# Reshaping a minibinder, side chain by side chain

Our target was the activity-regulated cytoskeleton-associated protein-like from Spinacia oleracea.

Target sequence: MFFDGKGNPKQHVAHFIETCNNAGTEGDLLVKQFVRSLKEVAFDWYTDELAPGSIDSWDQMEKMFLNRFFNTRRIVSMLELTQTNQLEGEPVVEYIDRWRTLSLQCKDHLHETSAIDMCIQGMDWDLVYILQGIRPRTIQDLATRAHEMENSLANHEEKSD

Starting minibinder: QSRYDYRIFFRKLIVNGRKAFIYVFEDEDGERYYIGKEKNFNSPVFLYKDGELEQYKADDDGNLVKISPDDYPDLYEAVLKFIKELQ

Modelled complex:
Amino acid sequence: MFFDGKGNPKQHVAHFIETCNNAGTEGDLLVKQFVRSLKEVAFDWYTDELAPGSIDSWDQMEKMFLNRFFNTRRIVSMLELTQTNQLEGEPVVEYIDRWRTLSLQCKDHLHETSAIDMCIQGMDWDLVYILQGIRPRTIQDLATRAHEMENSLANHEEKSD
Amino acid sequence: QSRYDYRIFFRKLIVNGRKAFIYVFEDEDGERYYIGKEKNFNSPVFLYKDGELEQYKADDDGNLVKISPDDYPDLYEAVLKFIKELQ
């Protein structure tokens, strides 16, 4: 089984270890065999990005591999989530649905209050101002409240004369 | 039960008269990274180690690429100040 830098790095490690346990492989041979399981970006990482002699044990290999292919992707996913904003002309409920979809792709479990606060910060400014005062308890409550406030703002603007 | 649960908290900041936020992500081992966000701007990731603040952006392949503080100088300064105040 090969890892090219795009799959599930934790699953790859677990499968590799299971395969090596069945064959009785241990110690220094694990590191050498693991390198043979790498291709494309993952092999290039081993040959080009690692300092020569930086890996002397399986524990070091596993740590550096997961740092490069799991932790980096975890951070990048969270970065994408924080950069997700309500688009011009996008109904807030559609924005919240997009945000939720991206949040489910993150490997980490977000506290509900943190998720609500993060989602609100990407909304149109008028909604951010109102919703921070309301403090919804769930993402579902957030969606309901945000929709109500967006409609209220739209009706007020149309009838303000 | 998740081994990779992150705690998220944030602080509102004012950067040159505009609102900004610093998200602090901390895993169960206490390892942290920071994301600074100004509304409607792409935000870098910050790592703080040994008194040095480094910042990164994601490339098209999903890798973190180190970037210059000159790319987001006001946000960089605000994040650095915030982290030092946590010390």

Every structure and binding effect described here was computed, and none was measured.

## The binder's sheet and the target's helices

We begin on the binder's second strand with F25V, whose predicted effect was strongly negative. In the starting design, F25 lay against the target's M78 and M118, and with valine there, no reliable binding pose emerged. Valine is greasy too, but it was probably too short to span those methionines. The starting design remained the current lead.

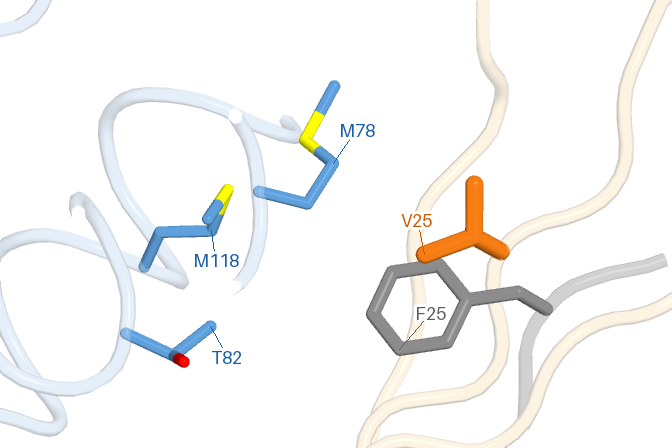
F25V is shown with the old side chain in gray, the new one in orange, and target residues M78, T82 and M118 in blue. Here and below, any dashes link polar atoms that lie close in one sampled model; the text follows the consensus of the predictions, so the two can differ.

F21Y, S43L and L64V together also had a large negative predicted effect. In the current lead, binder F21 rested on target Q121, the backbone of binder S43 hydrogen-bonded to target Q83, and binder L64 covered target T72, I75 and V76. The variant could not be placed with confidence, so we cannot single out a substitution.

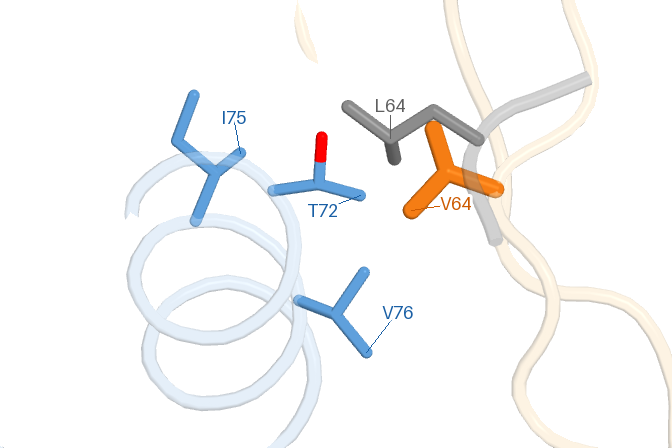
L64V appears beside target T72, I75 and V76, with the variant laid onto the earlier design's pose.

For K37M, on the third strand, the prediction was negative. The lysine had hydrogen-bonded to target N85 and the backbone of target T82. Methionine still touched T82 but made neither bond, and binder I35 lost its own contact with T82. The lysine's polar tip apparently mattered here, where the target's helix gave way to a loop.

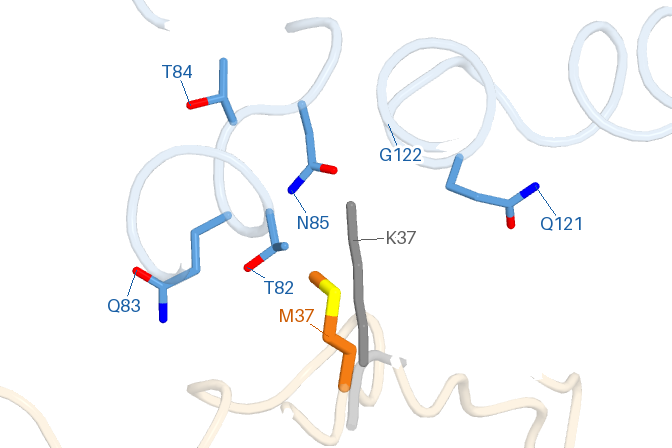
K37M is shown among target residues including T82, Q83 and N85.

Combining Y33L, I35M and A58P gave a strongly negative predicted effect. Binder Y33 had leaned on target I75, and binder A58 on target V76, but their replacements only grazed the target. At binder position 35, methionine kept target M78 and reached I75 while giving up L79 and T82. The whole binder shifted, which suggested that the new side chains fitted this helix poorly as a group.

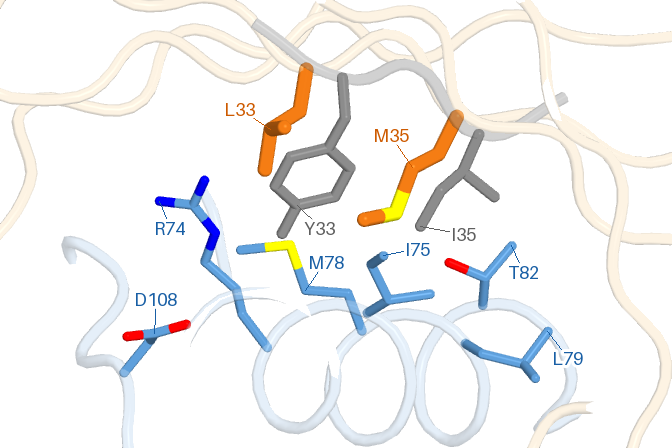
I35M and Y33L are drawn with target residues including R74, I75, M78, L79 and T82.

The variant with R7K, S43M and A58V came out roughly neutral in the prediction. Binder V58 kept target V76 and added L79, while K7 and M43 had no lasting partners. The backbone hydrogen bond from binder position 43 to target Q83 disappeared, but binder G36 supplied another. Gains and losses may have cancelled, and none of these substitutions was kept.

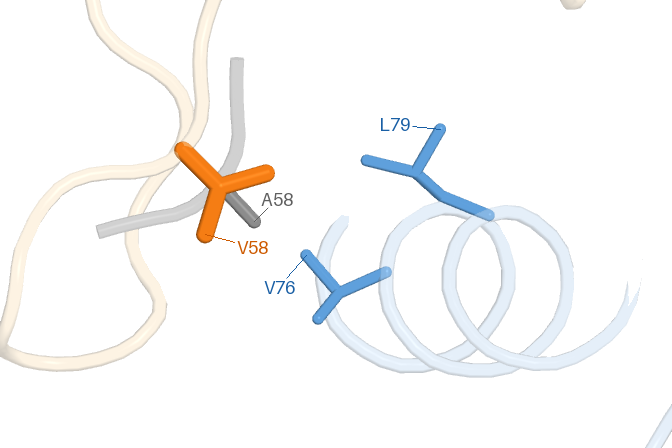
A58V is shown next to target V76 and L79.

## The binder's N-terminal edge and neighbouring strands

Next came Y6I, F10I and L64V, and the predicted effect was positive. Binder Y6, in the loop before the first strand, had hydrogen-bonded to target R74. Isoleucine gave that up, settled against target D108 and L110, and paired its backbone with those of target H109 and H111. Binder I10 added target Q121 to its contact with D117, while binder V64 lost steady contact.

That backbone pairing, like the joining of strands in a sheet, was a plausible source of the gain, although no substitution was tested alone. All three went into the current lead.

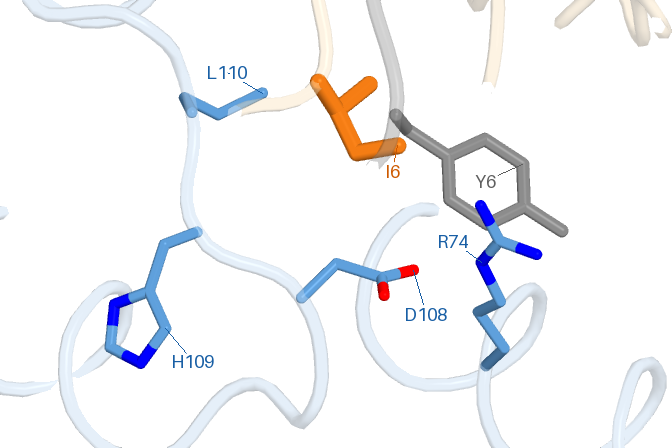
Y6I is shown with target R74, D108, H109 and L110.

On that background, S2D, Y4D and V45Q had a negative predicted effect. The aspartates, like the residues they replaced, made little or no contact. On the fourth strand, binder Q45 hydrogen-bonded to target T82 and the backbone of target L79. These added contacts did not explain the decline.

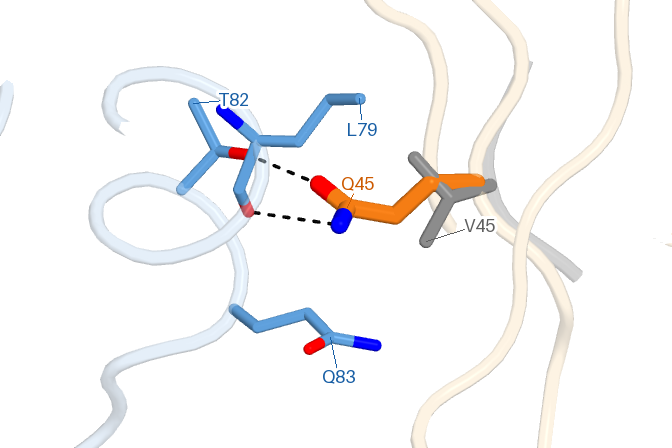
V45Q is drawn beside target L79, T82 and Q83.

With I8E, I10L and I35Y, the prediction was sharply negative, and no dependable pose was found. Binder I8 had sat against target S114 and M118, binder I10 against D117 and Q121, and binder I35 against M78, L79 and T82. Burying a charge at position 8 or crowding a ring into position 35 could each have been costly, but we cannot separate their effects.

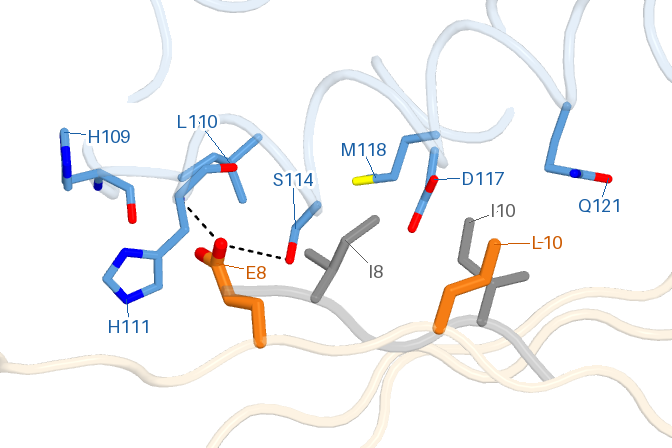
I8E and I10L appear with target residues including S114, D117, M118 and Q121.

A large negative predicted effect also followed R7H, I8L and F25M. Binder R7 had hydrogen-bonded to target H111, while binder I8 and F25 both pressed on target M118. The variant's placement was too uncertain to read new contacts. Since leucine and methionine are both hydrophobic, the problem may have been their shape, the loss of the arginine, or both.

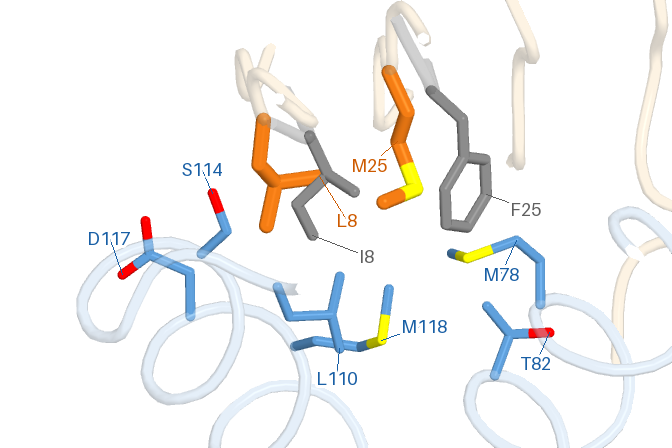
I8L and F25M are shown with target residues including M78, L110, S114 and M118.

## The sheet's face and flanks

K49R, alone on the fourth strand, had a positive predicted effect. The lysine had rested on target I75, whereas arginine hydrogen-bonded to target N67, perhaps helped by its longer reach and broader polar head. Farther away, binder Y4 gained contact with target R74 and backbone hydrogen bonds to target D108 and H109, so part of the benefit may have been indirect. This variant became the current lead.

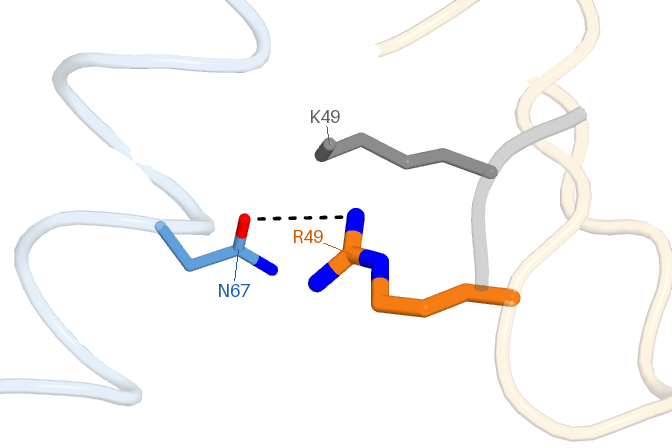
K49R is shown near target N67, with the old binder laid onto the new pose.

What about Y23W, on the second strand? Its predicted effect was strongly negative. Tryptophan touched the same target residues as tyrosine, namely T82, M118 and Q121, so the local contacts offered little explanation. Elsewhere, binder Y4 lost its bond to target D108, and binder R7 and V45 stopped packing against target H111 and V76, respectively. The larger ring may have disturbed the seating of the sheet.

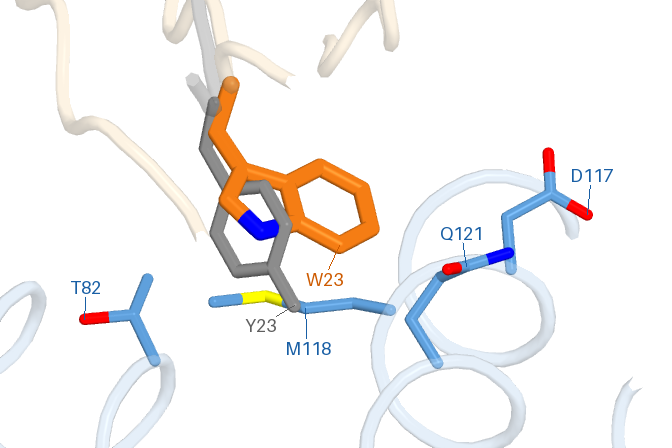
Y23W is drawn with target T82, D117, M118 and Q121.

V45Q then returned on its own, and the prediction was negative. Valine had nestled against the target's I75, V76 and L79. Glutamine left I75 and V76 and hydrogen-bonded to T82 and the backbone of L79. The pose moved, and binder I6 lost its backbone pairing with target H111. A polar group must shed water to enter an interface, and its new bonds here probably did not repay that cost and the lost contacts.

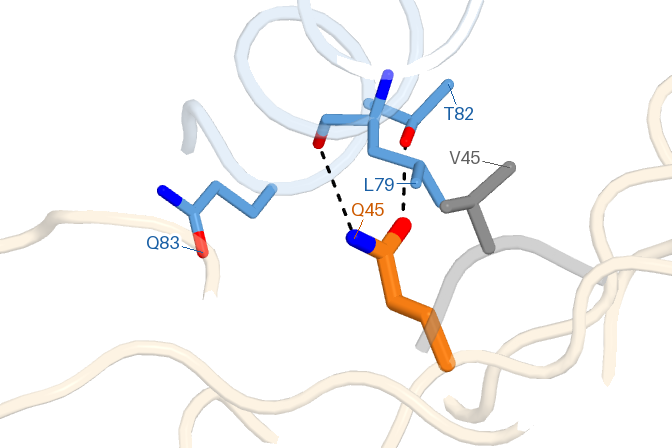
V45Q appears with target L79, T82 and Q83, with the old binder laid onto the new pose.

Trimming the first strand with I8V was essentially neutral for predicted binding. Valine preserved both the backbone hydrogen bond to target S114 and the packing against S114 and M118, although binder Y4 lost its bond to target D108. A smaller beta-branched side chain seemed sufficient, but the current lead kept isoleucine.

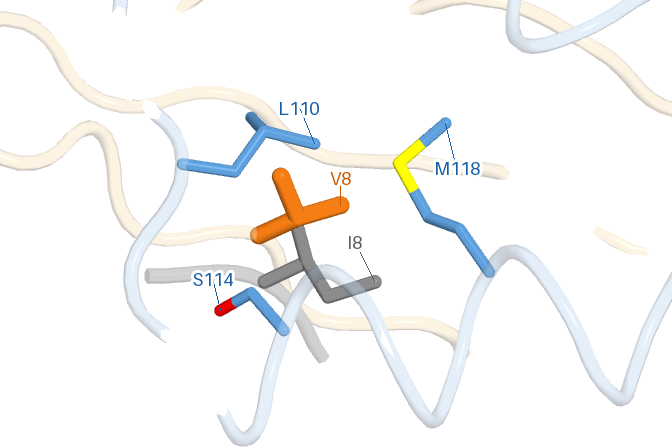
I8V is shown beside target L110, S114 and M118.

## Around the binder's loops

K12H, F41K and V45Q were together negative in the prediction. Binder H12 only brushed the target, while K41, in a loop, reached target N85 and hydrogen-bonded to the backbone of target Q86. Binder Q45 made the same bonds as before, the pose moved again, and binder Y4 and I6 lost bonds to target D108 and H111. The resemblance to V45Q alone suggested that the glutamine contributed.

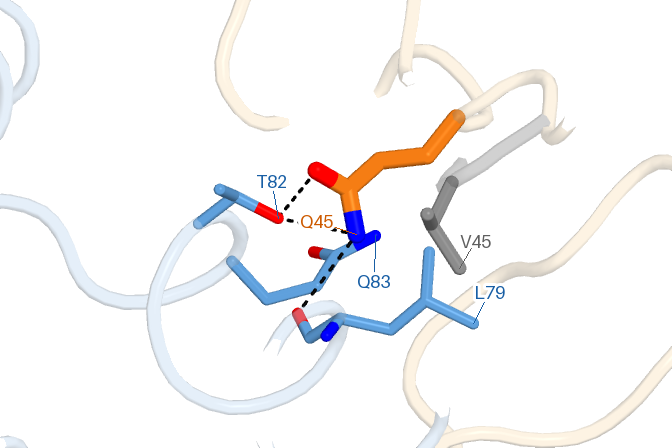
V45Q is drawn against target L79, T82 and Q83, with the old binder superimposed on the new pose.

For D5L, E28P and L86Q, the predicted effect was positive. Binder D5 had touched target H111, and leucine extended that contact to H109. Binder positions 28, in a loop, and 86, in the helix, had no steady contact before or after. Leucine may have suited the histidine rings, and proline may have stiffened its loop, but the credit belonged to the set, and all three were kept.

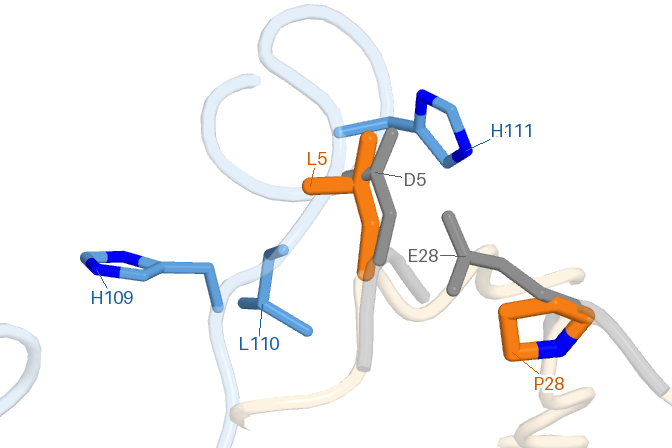
D5L and E28P are shown with target H109, L110 and H111.

## The interface as a whole

That variant was the best overall. It carried D5L, Y6I, F10I, E28P, K49R, L64V and L86Q, whose combined predicted effect relative to the start was strongly positive, and its interface was modelled with confidence.

Final sequence: QSRYLIRIFIRKLIVNGRKAFIYVFEDPDGERYYIGKEKNFNSPVFLYRDGELEQYKADDDGNVVKISPDDYPDLYEAVLKFIKEQQ

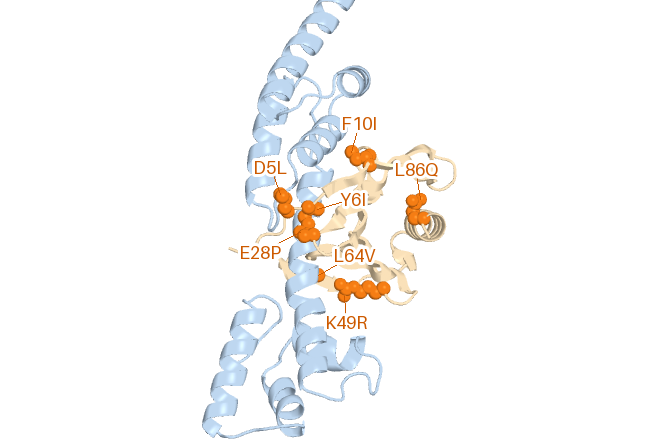
The final complex is shown with the target in pale blue, the binder in pale orange, and side chains that differ from the start as orange spheres.

So what did this target want? The predictions favored a closely fitted hydrophobic sheet over the target's I75, V76, M78, L79 and M118. On the binder, that meant aromatic rings at Y23, F25 and Y33, and beta-branched side chains at positions 8, 35 and 45, with either isoleucine or valine serving at 8.

They also favored pairing the backbone of binder positions 4 and 6 with the target loop at H109 and H111, with aliphatic side chains at 5 and 6, though those arrived alongside other substitutions. Long polar side chains suited the flanks, with binder K37 reaching target T82 and N85, and binder R49 initially reaching target N67, a bond not seen in the final model.

The predictions argued against shrinking binder F25 to valine, enlarging Y23 to tryptophan, removing the polar tip of K37, or putting glutamine at position 45, even though it brought new hydrogen bonds.